Q: The target is the biliverdin-producing heme oxygenase of Haloferula helveola: MMEKGASCGLAFGGGQGGWMFGMGSARDHLREATSGAHARLDRHVVVESLVSGRMGRTEYSRLLRGYFGWFRHWETAMRETRAEVVEMLGPERFRRSEWLAEDLATLGHPSEPLIDEAPAPLDGAALAGQLYVIEGSTLGGAHLVRAGGGLPGGASRFYEGYRGNTGPMWKEFLDWLEPEIPSERERDEAAAAATRVFDSFGGMFDRVVDSACVEEAHRGSDPQ

The starting design is a 64-residue minibinder: MERVTMEELNGLIEIFEEYLLKNLTVEELREKLREYIREVKPDFSDEEVEEVVEELLRYAALFG

The predicted pose of the binder on its target:
């Protein structure tokens, strides 16, 4: 593993988390165990619309408003209940709601969340599983930006993620992850929590699809 | 993707991660993916190789 400047205080720690080799890596375990949840999300109509380049500005705004509500809720809770983890991993990993707010301002929807919910931050192995999904999502976002012809309204800050530092940030995260879930039991616990995060994003995507429904304004709570 | 084993999928994902670590171009990513697929699936046609590349890139699209 290598350290880059934009990783903000990252020390070199590559490979050390796998000292008990013979069990495979935590990341490979999590990917295998969550492959179904990942595939379900990957096949969602919102994802198809986005990656095909056919998503219009209105639908894109709804998507970012969904992510804004989810990440504002998540990041607020992380800072309130897991401040030590936020400090250890680096506050820069918890700024997605700020990036989303920038994009929404660009799109004419400053600070307008579509939802106000996310899973509560857990602890230990379960928290590691939750973070795995969130950190892993930056890889796809980075590729989307590099491969795409642009996002609606030029509102790309969220998907830019760590920009040129996405690879180093992911590698640093994996080095942290390995010792956090060294046993099969802990990896299974992390996978279960990760699955719920994938499913929570699926629920948010369902609300993006349903948000044209007039009844959305009448509820005030997430029907999911 | 049933066309590759889980071990082969892990290898493809590692190439995707290297692409981001080294800030390779999309074209360089695609060529590295093709090279790997040809190595592990030497009987695949060029069309089958391209189909696996596209399936991987979609698989990685928002969640790696």
């Amino acid at each position: 593993m290598m350290e880059k400047g934009a990783s903000c205080g990252l020390a070199f720690g590559g490979g050390q988390g796998g000292w008990m080799f013979g069990m495979g890596s935590a990341r490979d375990h999590l990917r295998e165990a969550t492959s179904g949840a990942h595939a379900r999300l990957d096949r969602h109509v919102v994802v198809e619309s986005l990656v095909s380049g056919r998503m219009g500005r209105t639908e894109y705004s709804r998507l970012l408003r969904g992510y804004f509500g989810w990440f504002r809720h998540w990041e607020t809770a992380m800072r309130e209940t897991r401040a030590e983890v936020v400090e250890m991993l680096g506050p820069e990993r918890f700024r997605r709601s700020e990036w989303l707010a920038e994009d929404l301002a660009t799109l004419g929807h400053p600070s307008e969340p579509l939802i106000d919910e996310a899973p509560a931050p857990l602890d230990g192995a379960a928290l590691a599983g939750q973070l795995y999904v969130i950190e892993g999502s930056t890889l796809g976002g980075a590729h989307l930006v590099r491969a795409g012809g642009g996002l609606p309204g030029g509102a790309s800050r969220f998907y830019e993620g760590y920009r040129g530092n996405t690879g180093p940030m992911w590698k640093e995260f994996l080095d942290w992850l390995e010792p956090e879930i060294p046993s099969e039991r802990e990896r299974d616990e992390a996978a279960a929590a990760a699955t719920r995060v994938f499913d929570s994003f699926g629920g948010m995507f369902d609300r993006v699809v349903d948000s044209a429904c007039v009844e959305e304004a009448h509820r005030g709570s997430d029907p999911q | 993707m049933e066309r590759v084993t889980m071990e082969e999928l892990n290898g493809l994902i590692e190439i995707f991660e290297e692409y981001l670590l080294k800030n390779l171009t999309v074209e360089e990513l695609r060529e590295k993916l093709r090279e790997y697929i040809r190595e592990v699936k030497p009987d695949f046609s060029d069309e089958e190789v391209e189909e696996v590349v596209e399936e991987l890139l979609r698989y990685a699209a928002l969640f790696g």

Where does it sit?

A: Binder helix 1 runs from target Arg27, Arg31 and Glu32 past Leu139 and Trp170 to His143 and Arg146. Helix 3 and the tail meet target His38, Asp42 and Glu48. All structures and binding effects here are predictions, not measurements.

Q: What happens with Leu20 to Met and Ala61 to Leu in the binder?

A: The variant ranks better and becomes the working design. Leu20 rests against target Leu139, while Met20 also reaches Ala142, His143 and Arg146. Where Ala61 only grazes the target, Leu61 settles against its Val51 and Leu144. Fuller nonpolar packing probably helps, though either mutation could be responsible.

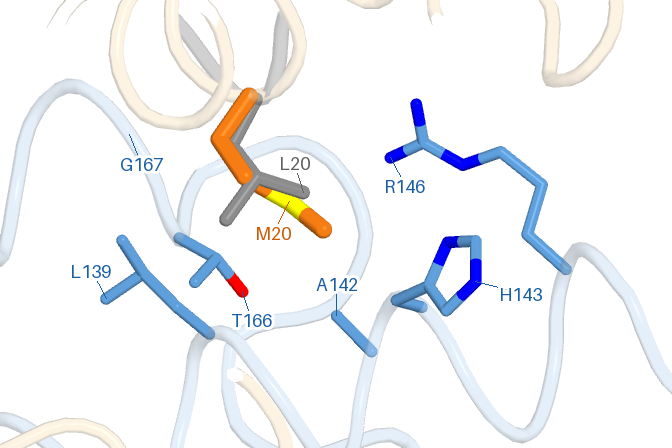
Leu20 to Met, with the old side chain gray, the new one orange, and target residues including Leu139, His143 and Arg146 blue. Each close-up shows one of several predicted models, with close polar atoms joined by dashes; only those that persist from model to model count as bonds in the text.

Q: Asn10 to Glu and Ile13 to Glu?

A: Predicted affinity is far lower. Glu13 forms salt bridges with target Arg27 and Arg31, but binder Asn10's hydrogen bond to Arg31 is lost and the binder shifts. Both glutamates lie near target Asp28, so repulsion may outweigh the new attraction.

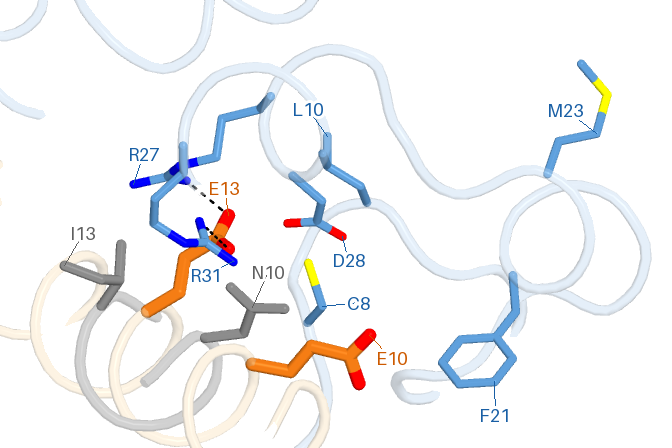
Asn10 to Glu and Ile13 to Glu, near target Arg27, Asp28 and Arg31.

Q: How about Asn10 to Asp, Glu14 to Leu and Leu29 to Arg?

A: This ranks far worse, and the binder cannot be placed reliably. Glu14 and Leu29 have little target contact to lose. Asp10 would again put an acid near target Asp28, but the cause is uncertain.

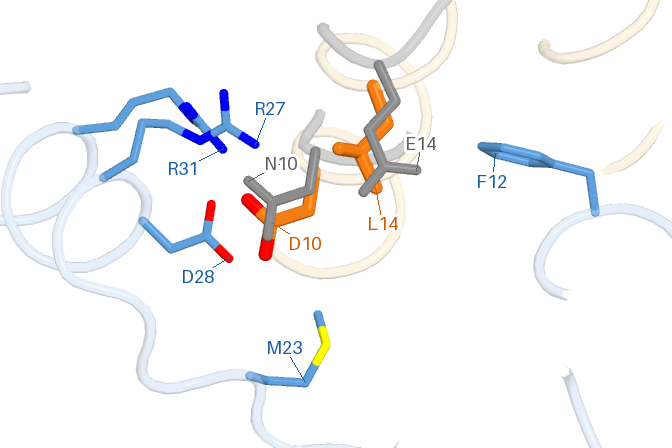
Glu14 to Leu and Asn10 to Asp, overlaid on the earlier pose near target Arg27, Asp28 and Arg31.

Q: Phe16 to His, Leu21 to Glu and Leu62 to Pro?

A: These are predicted to impair binding severely, leaving no dependable pose. In the working design, Phe16 covers target Leu139 and His143, Leu21 meets target Gly167 and Pro168, and Leu62 meets target His38, Leu41 and Asp42. Polar replacements may spoil that packing, and proline may distort helix 3.

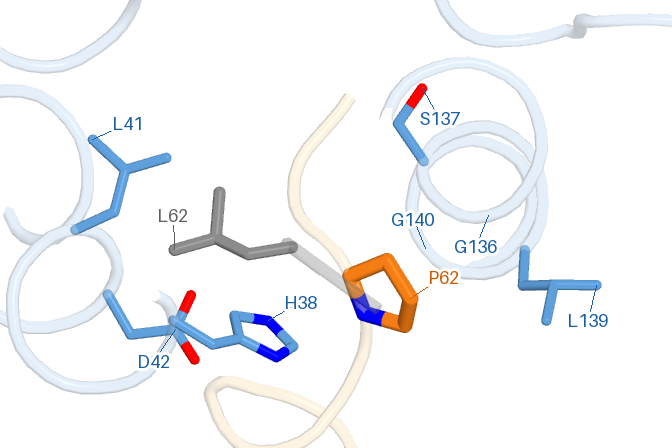
Leu62 to Pro, beside target His38, Leu41 and Asp42.

Q: What about Glu14 to Asp, Met20 to Phe and Arg58 to Met?

A: The modelled interface deteriorates sharply. Asp14 gains a salt bridge to target Arg27, and Phe20 trades target Arg146 for Thr166. Neutral Met58 cannot keep Arg58's salt bridges to target Asp42 and Glu48, plausibly a substantial part of the cost.

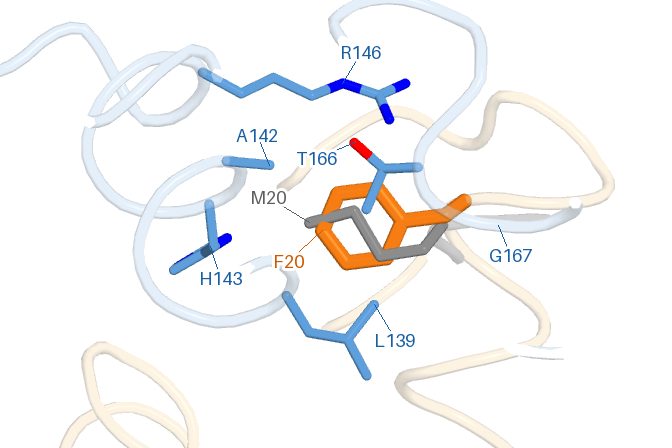
Met20 to Phe, among target Leu139, His143, Arg146 and Thr166.

Q: Met6 to Phe, Leu61 to Ser and Leu62 to Gly?

A: The ranking is about the same, so the working design stays. Phe6 lies against target Glu32, as Met6 does. The leucines' packing disappears, but the binder shifts and its Phe63 finds target Leu41, Tyr67 and Val133, which may compensate.

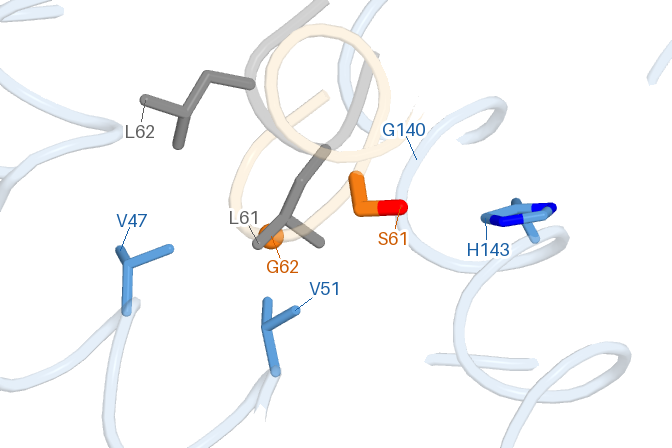
Leu62 to Gly and Leu61 to Ser near target Val47, Val51 and Gly140, with the old binder overlaid on the new pose.

Q: Met20 to Glu, Val26 to Pro and Gly64 to Thr?

A: The variant ranks far worse, with no trustworthy placement. Glu20 would bring charge against target Leu139. Proline replaces a valine resting on target His143, Arg146 and Ala147, and Thr64 might disturb the tail's backbone hydrogen bond to target Tyr132.

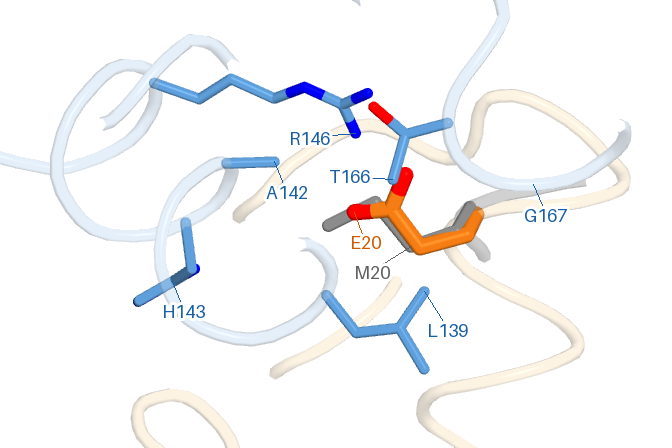
Met20 to Glu, beside target Leu139, Ala142, His143 and Arg146.

Q: How do Tyr19 to Leu, Leu61 to Met and Phe63 to Leu fare?

A: Predicted affinity is much lower, and the pose is unresolved. Leucine cannot supply Tyr19's hydrogen bond to target His143. Packing on target Val51 and Trp170, from binder positions 61 and 63 respectively, may also suffer.

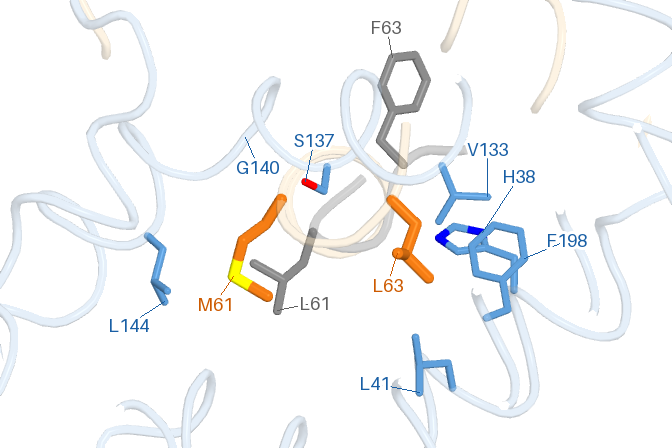
Phe63 to Leu and Leu61 to Met, near target His38, Ser137 and Leu144.

Q: Leu29 to Ile and Tyr59 to Trp?

A: Predicted binding is essentially unchanged, and neither mutation is kept. Position 29 is peripheral with either residue. Trp59 preserves the tyrosine's contacts with target Arg31 and His38 and adds a hydrogen bond to His38, while binder Phe63 loses its backbone bond to target Ser137.

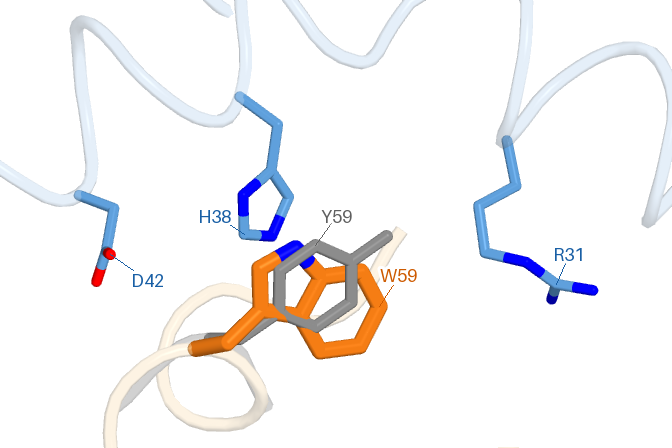
Tyr59 to Trp, beside target Arg31, His38 and Asp42.

Q: Glu14 to Gly, Tyr19 to Gln and Met20 to Asn?

A: Together they rank far worse, and no clear pose emerges. Smaller polar side chains probably fail to replace the packing of Tyr19 and Met20 around target His143 and Arg146. Glycine may also loosen helix 1.

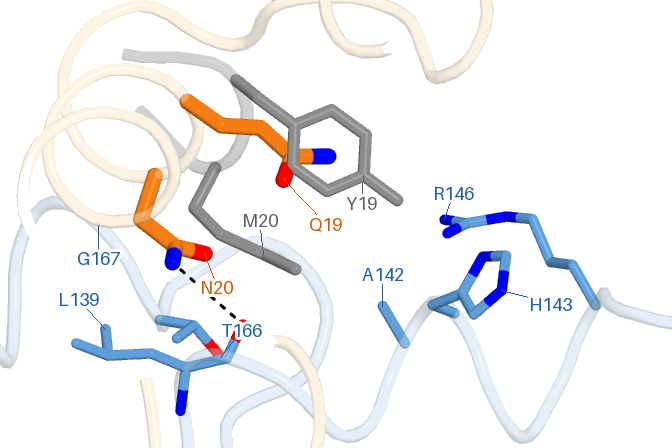
Met20 to Asn and Tyr19 to Gln, near target Leu139, His143 and Arg146.

Q: What about Ile13 to Leu and Glu17 to Ile?

A: The modelled interface deteriorates greatly. Leu13 maintains contact with target Arg31, so suspicion falls on position 17. Glutamate there pairs with target Arg27 and hydrogen-bonds to Trp170, and isoleucine can do neither.

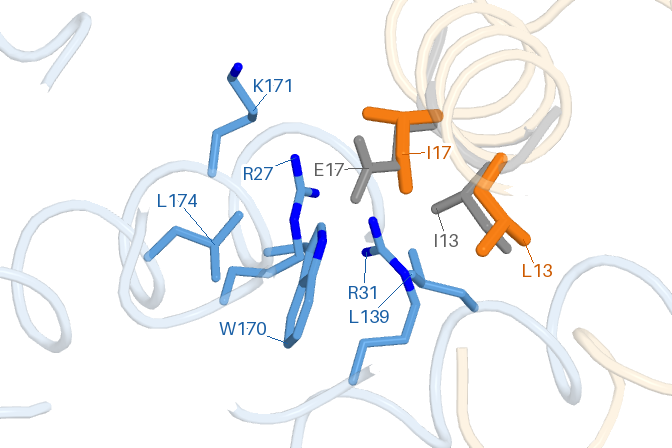
Glu17 to Ile and Ile13 to Leu, near target Arg27, Arg31 and Trp170.

Q: Asn10 to Arg, Glu17 to Leu and Leu62 to Trp?

A: This set is predicted to impair binding heavily, with no credible pose. Glu17's polar bonds are forfeited again, and Arg10 would face target Arg31 with like charge. Trp62 might also crowd the space by target Leu41 and Asp42.

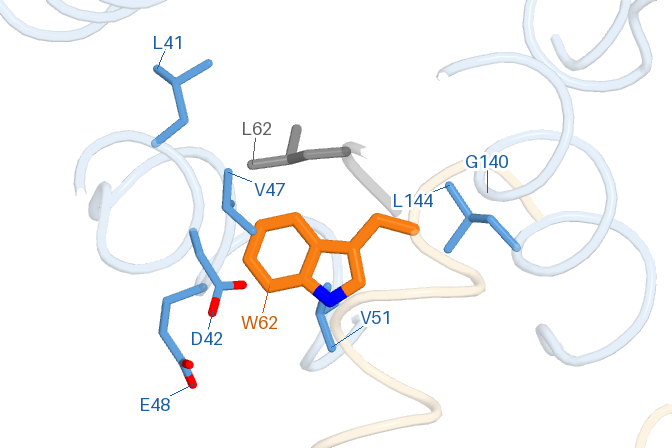
Leu62 to Trp, overlaid on the earlier pose near target Leu41, Asp42 and Val47.

Q: Met6 to Glu, Met20 to Ala and Phe63 to Tyr?

A: Predicted affinity is far lower. Glu6 only brushes the like-charged target Glu32, where methionine packs. Ala20 retains just target Leu139, and Tyr63 leaves target Gly136, Leu139 and Trp170 for His38, Leu41 and Phe198. Reduced packing along helix 1 is a plausible cause.

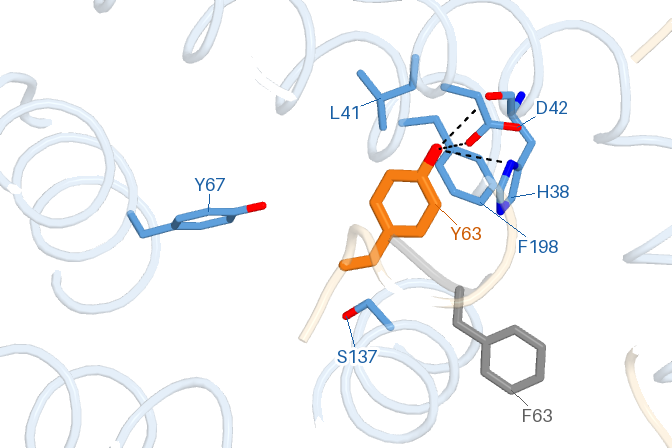
Phe63 to Tyr near target His38, Leu41 and Phe198, with the old binder overlaid on the new pose.

Q: How about Phe16 to Met and Phe63 to Gly?

A: The variant ranks about level and is not carried forward. Met16 keeps target Leu139 but loses His143. Gly63 gives up the ring's packing and makes a backbone hydrogen bond to target His38. New contacts elsewhere, including binder Leu61 against target Tyr159, may offset the losses.

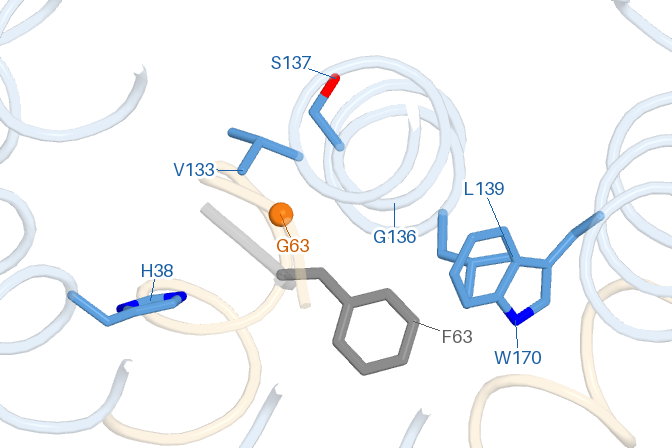
Phe63 to Gly, among target His38, Gly136, Leu139 and Trp170.

Q: Leu57 to Trp and Gly64 to Met?

A: This ranks worse. Trp57 leans on target His143, as leucine does. Met64 presses against target Ser137, and its backbone bonds to target Tyr67 instead of Tyr132. The binder shifts, perhaps to fit the added bulk, and its Arg58 loses a hydrogen bond to the backbone of target Asp42.

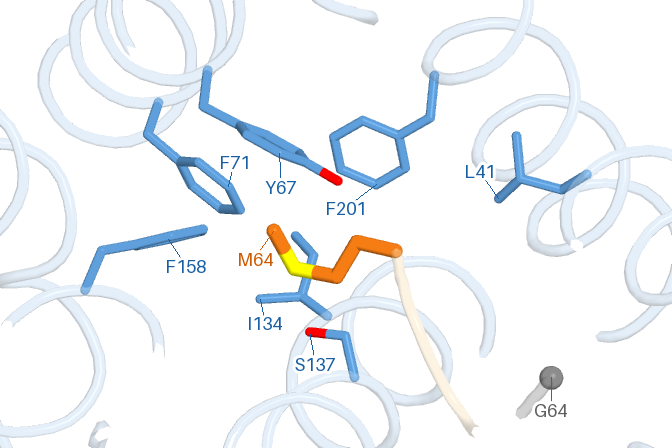
Gly64 to Met near target Tyr67 and Ser137, with the old binder overlaid on the new pose.

Q: Ile13 to Val, Glu14 to Lys and Leu57 to Phe?

A: These are predicted to improve binding, and all enter the working design. Val13 still touches target Arg31, Phe57 still meets target His143, and position 14, previously without a steady partner, only skims target Arg27. Helix 3 gains some contacts, such as binder Arg58 with target Val51, and loses others. The contacts do not clearly explain the gain.

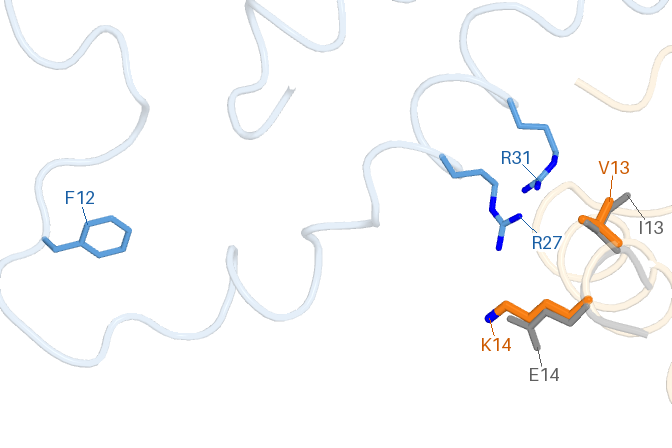
Ile13 to Val and Glu14 to Lys, near target Phe12, Arg27 and Arg31.

Q: Met20 to Ile, Tyr59 to Met and Gly64 to Phe?

A: The modelled interface deteriorates badly, and the binder moves. Ile20 reaches only target Leu139 and Thr166. Met59 loses the tyrosine's hold on target His38 and Asp42, and Phe64 loses the backbone bond to target Tyr132. Any of these could contribute.

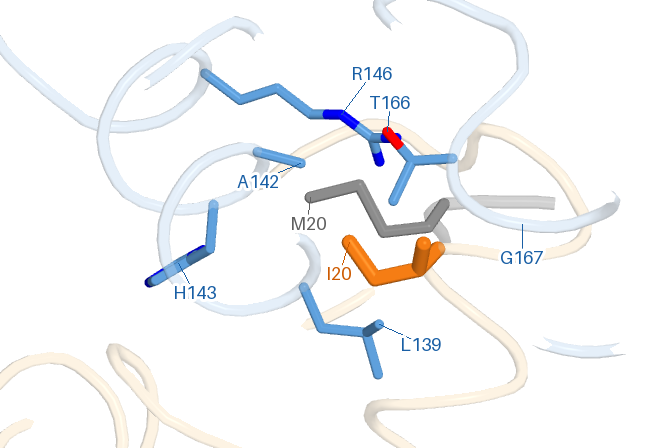
Met20 to Ile, among target Leu139, His143, Arg146 and Thr166.

Q: Which design is best overall?

A: It carries Ile13 to Val, Glu14 to Lys, Leu20 to Met, Leu57 to Phe and Ala61 to Leu. It ranks far better than the start, with a confidently predicted interface.

Its sequence is: MERVTMEELNGLVKIFEEYMLKNLTVEELREKLREYIREVKPDFSDEEVEEVVEELFRYALLFG

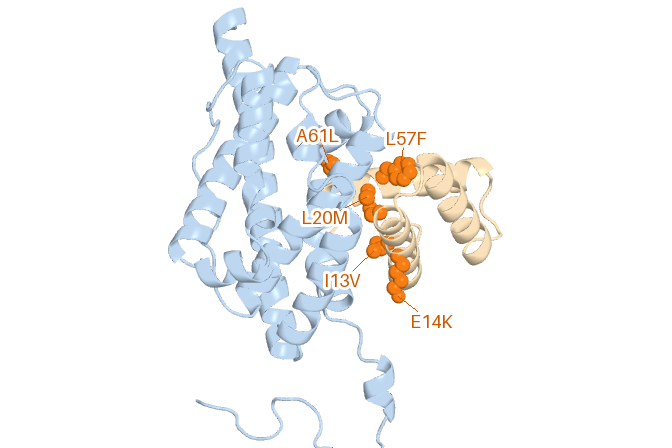
The final complex, with the target pale blue, the binder pale orange and side chains that differ from the start as orange spheres.

Q: What does this target want from a binder?

A: The mutations come in groups, so individual preferences are inferred. On helix 1, the predictions favor neutral Asn10 for hydrogen bonding to target Arg31, a nonpolar residue at 13, and acidic Glu17 for target Arg27 and Trp170. They also favor aromatic Tyr19 and long, flexible Met20 over the target patch of Leu139, His143 and Arg146. Every variant replacing Met20 ranks far worse.

On helix 3, they favor Phe57 against target His143, positive Arg58 for target Glu48, and an aromatic residue at 59 beside target His38. Leu61 suits target Val47, Leu50 and Val51, although binder positions 61 to 63 tolerate small residues in some combinations.

The predictions argue against acids near target Asp28, nonpolar replacements for binder Glu17 or Arg58, prolines in the contacting helices, and side chains added at binder Gly64.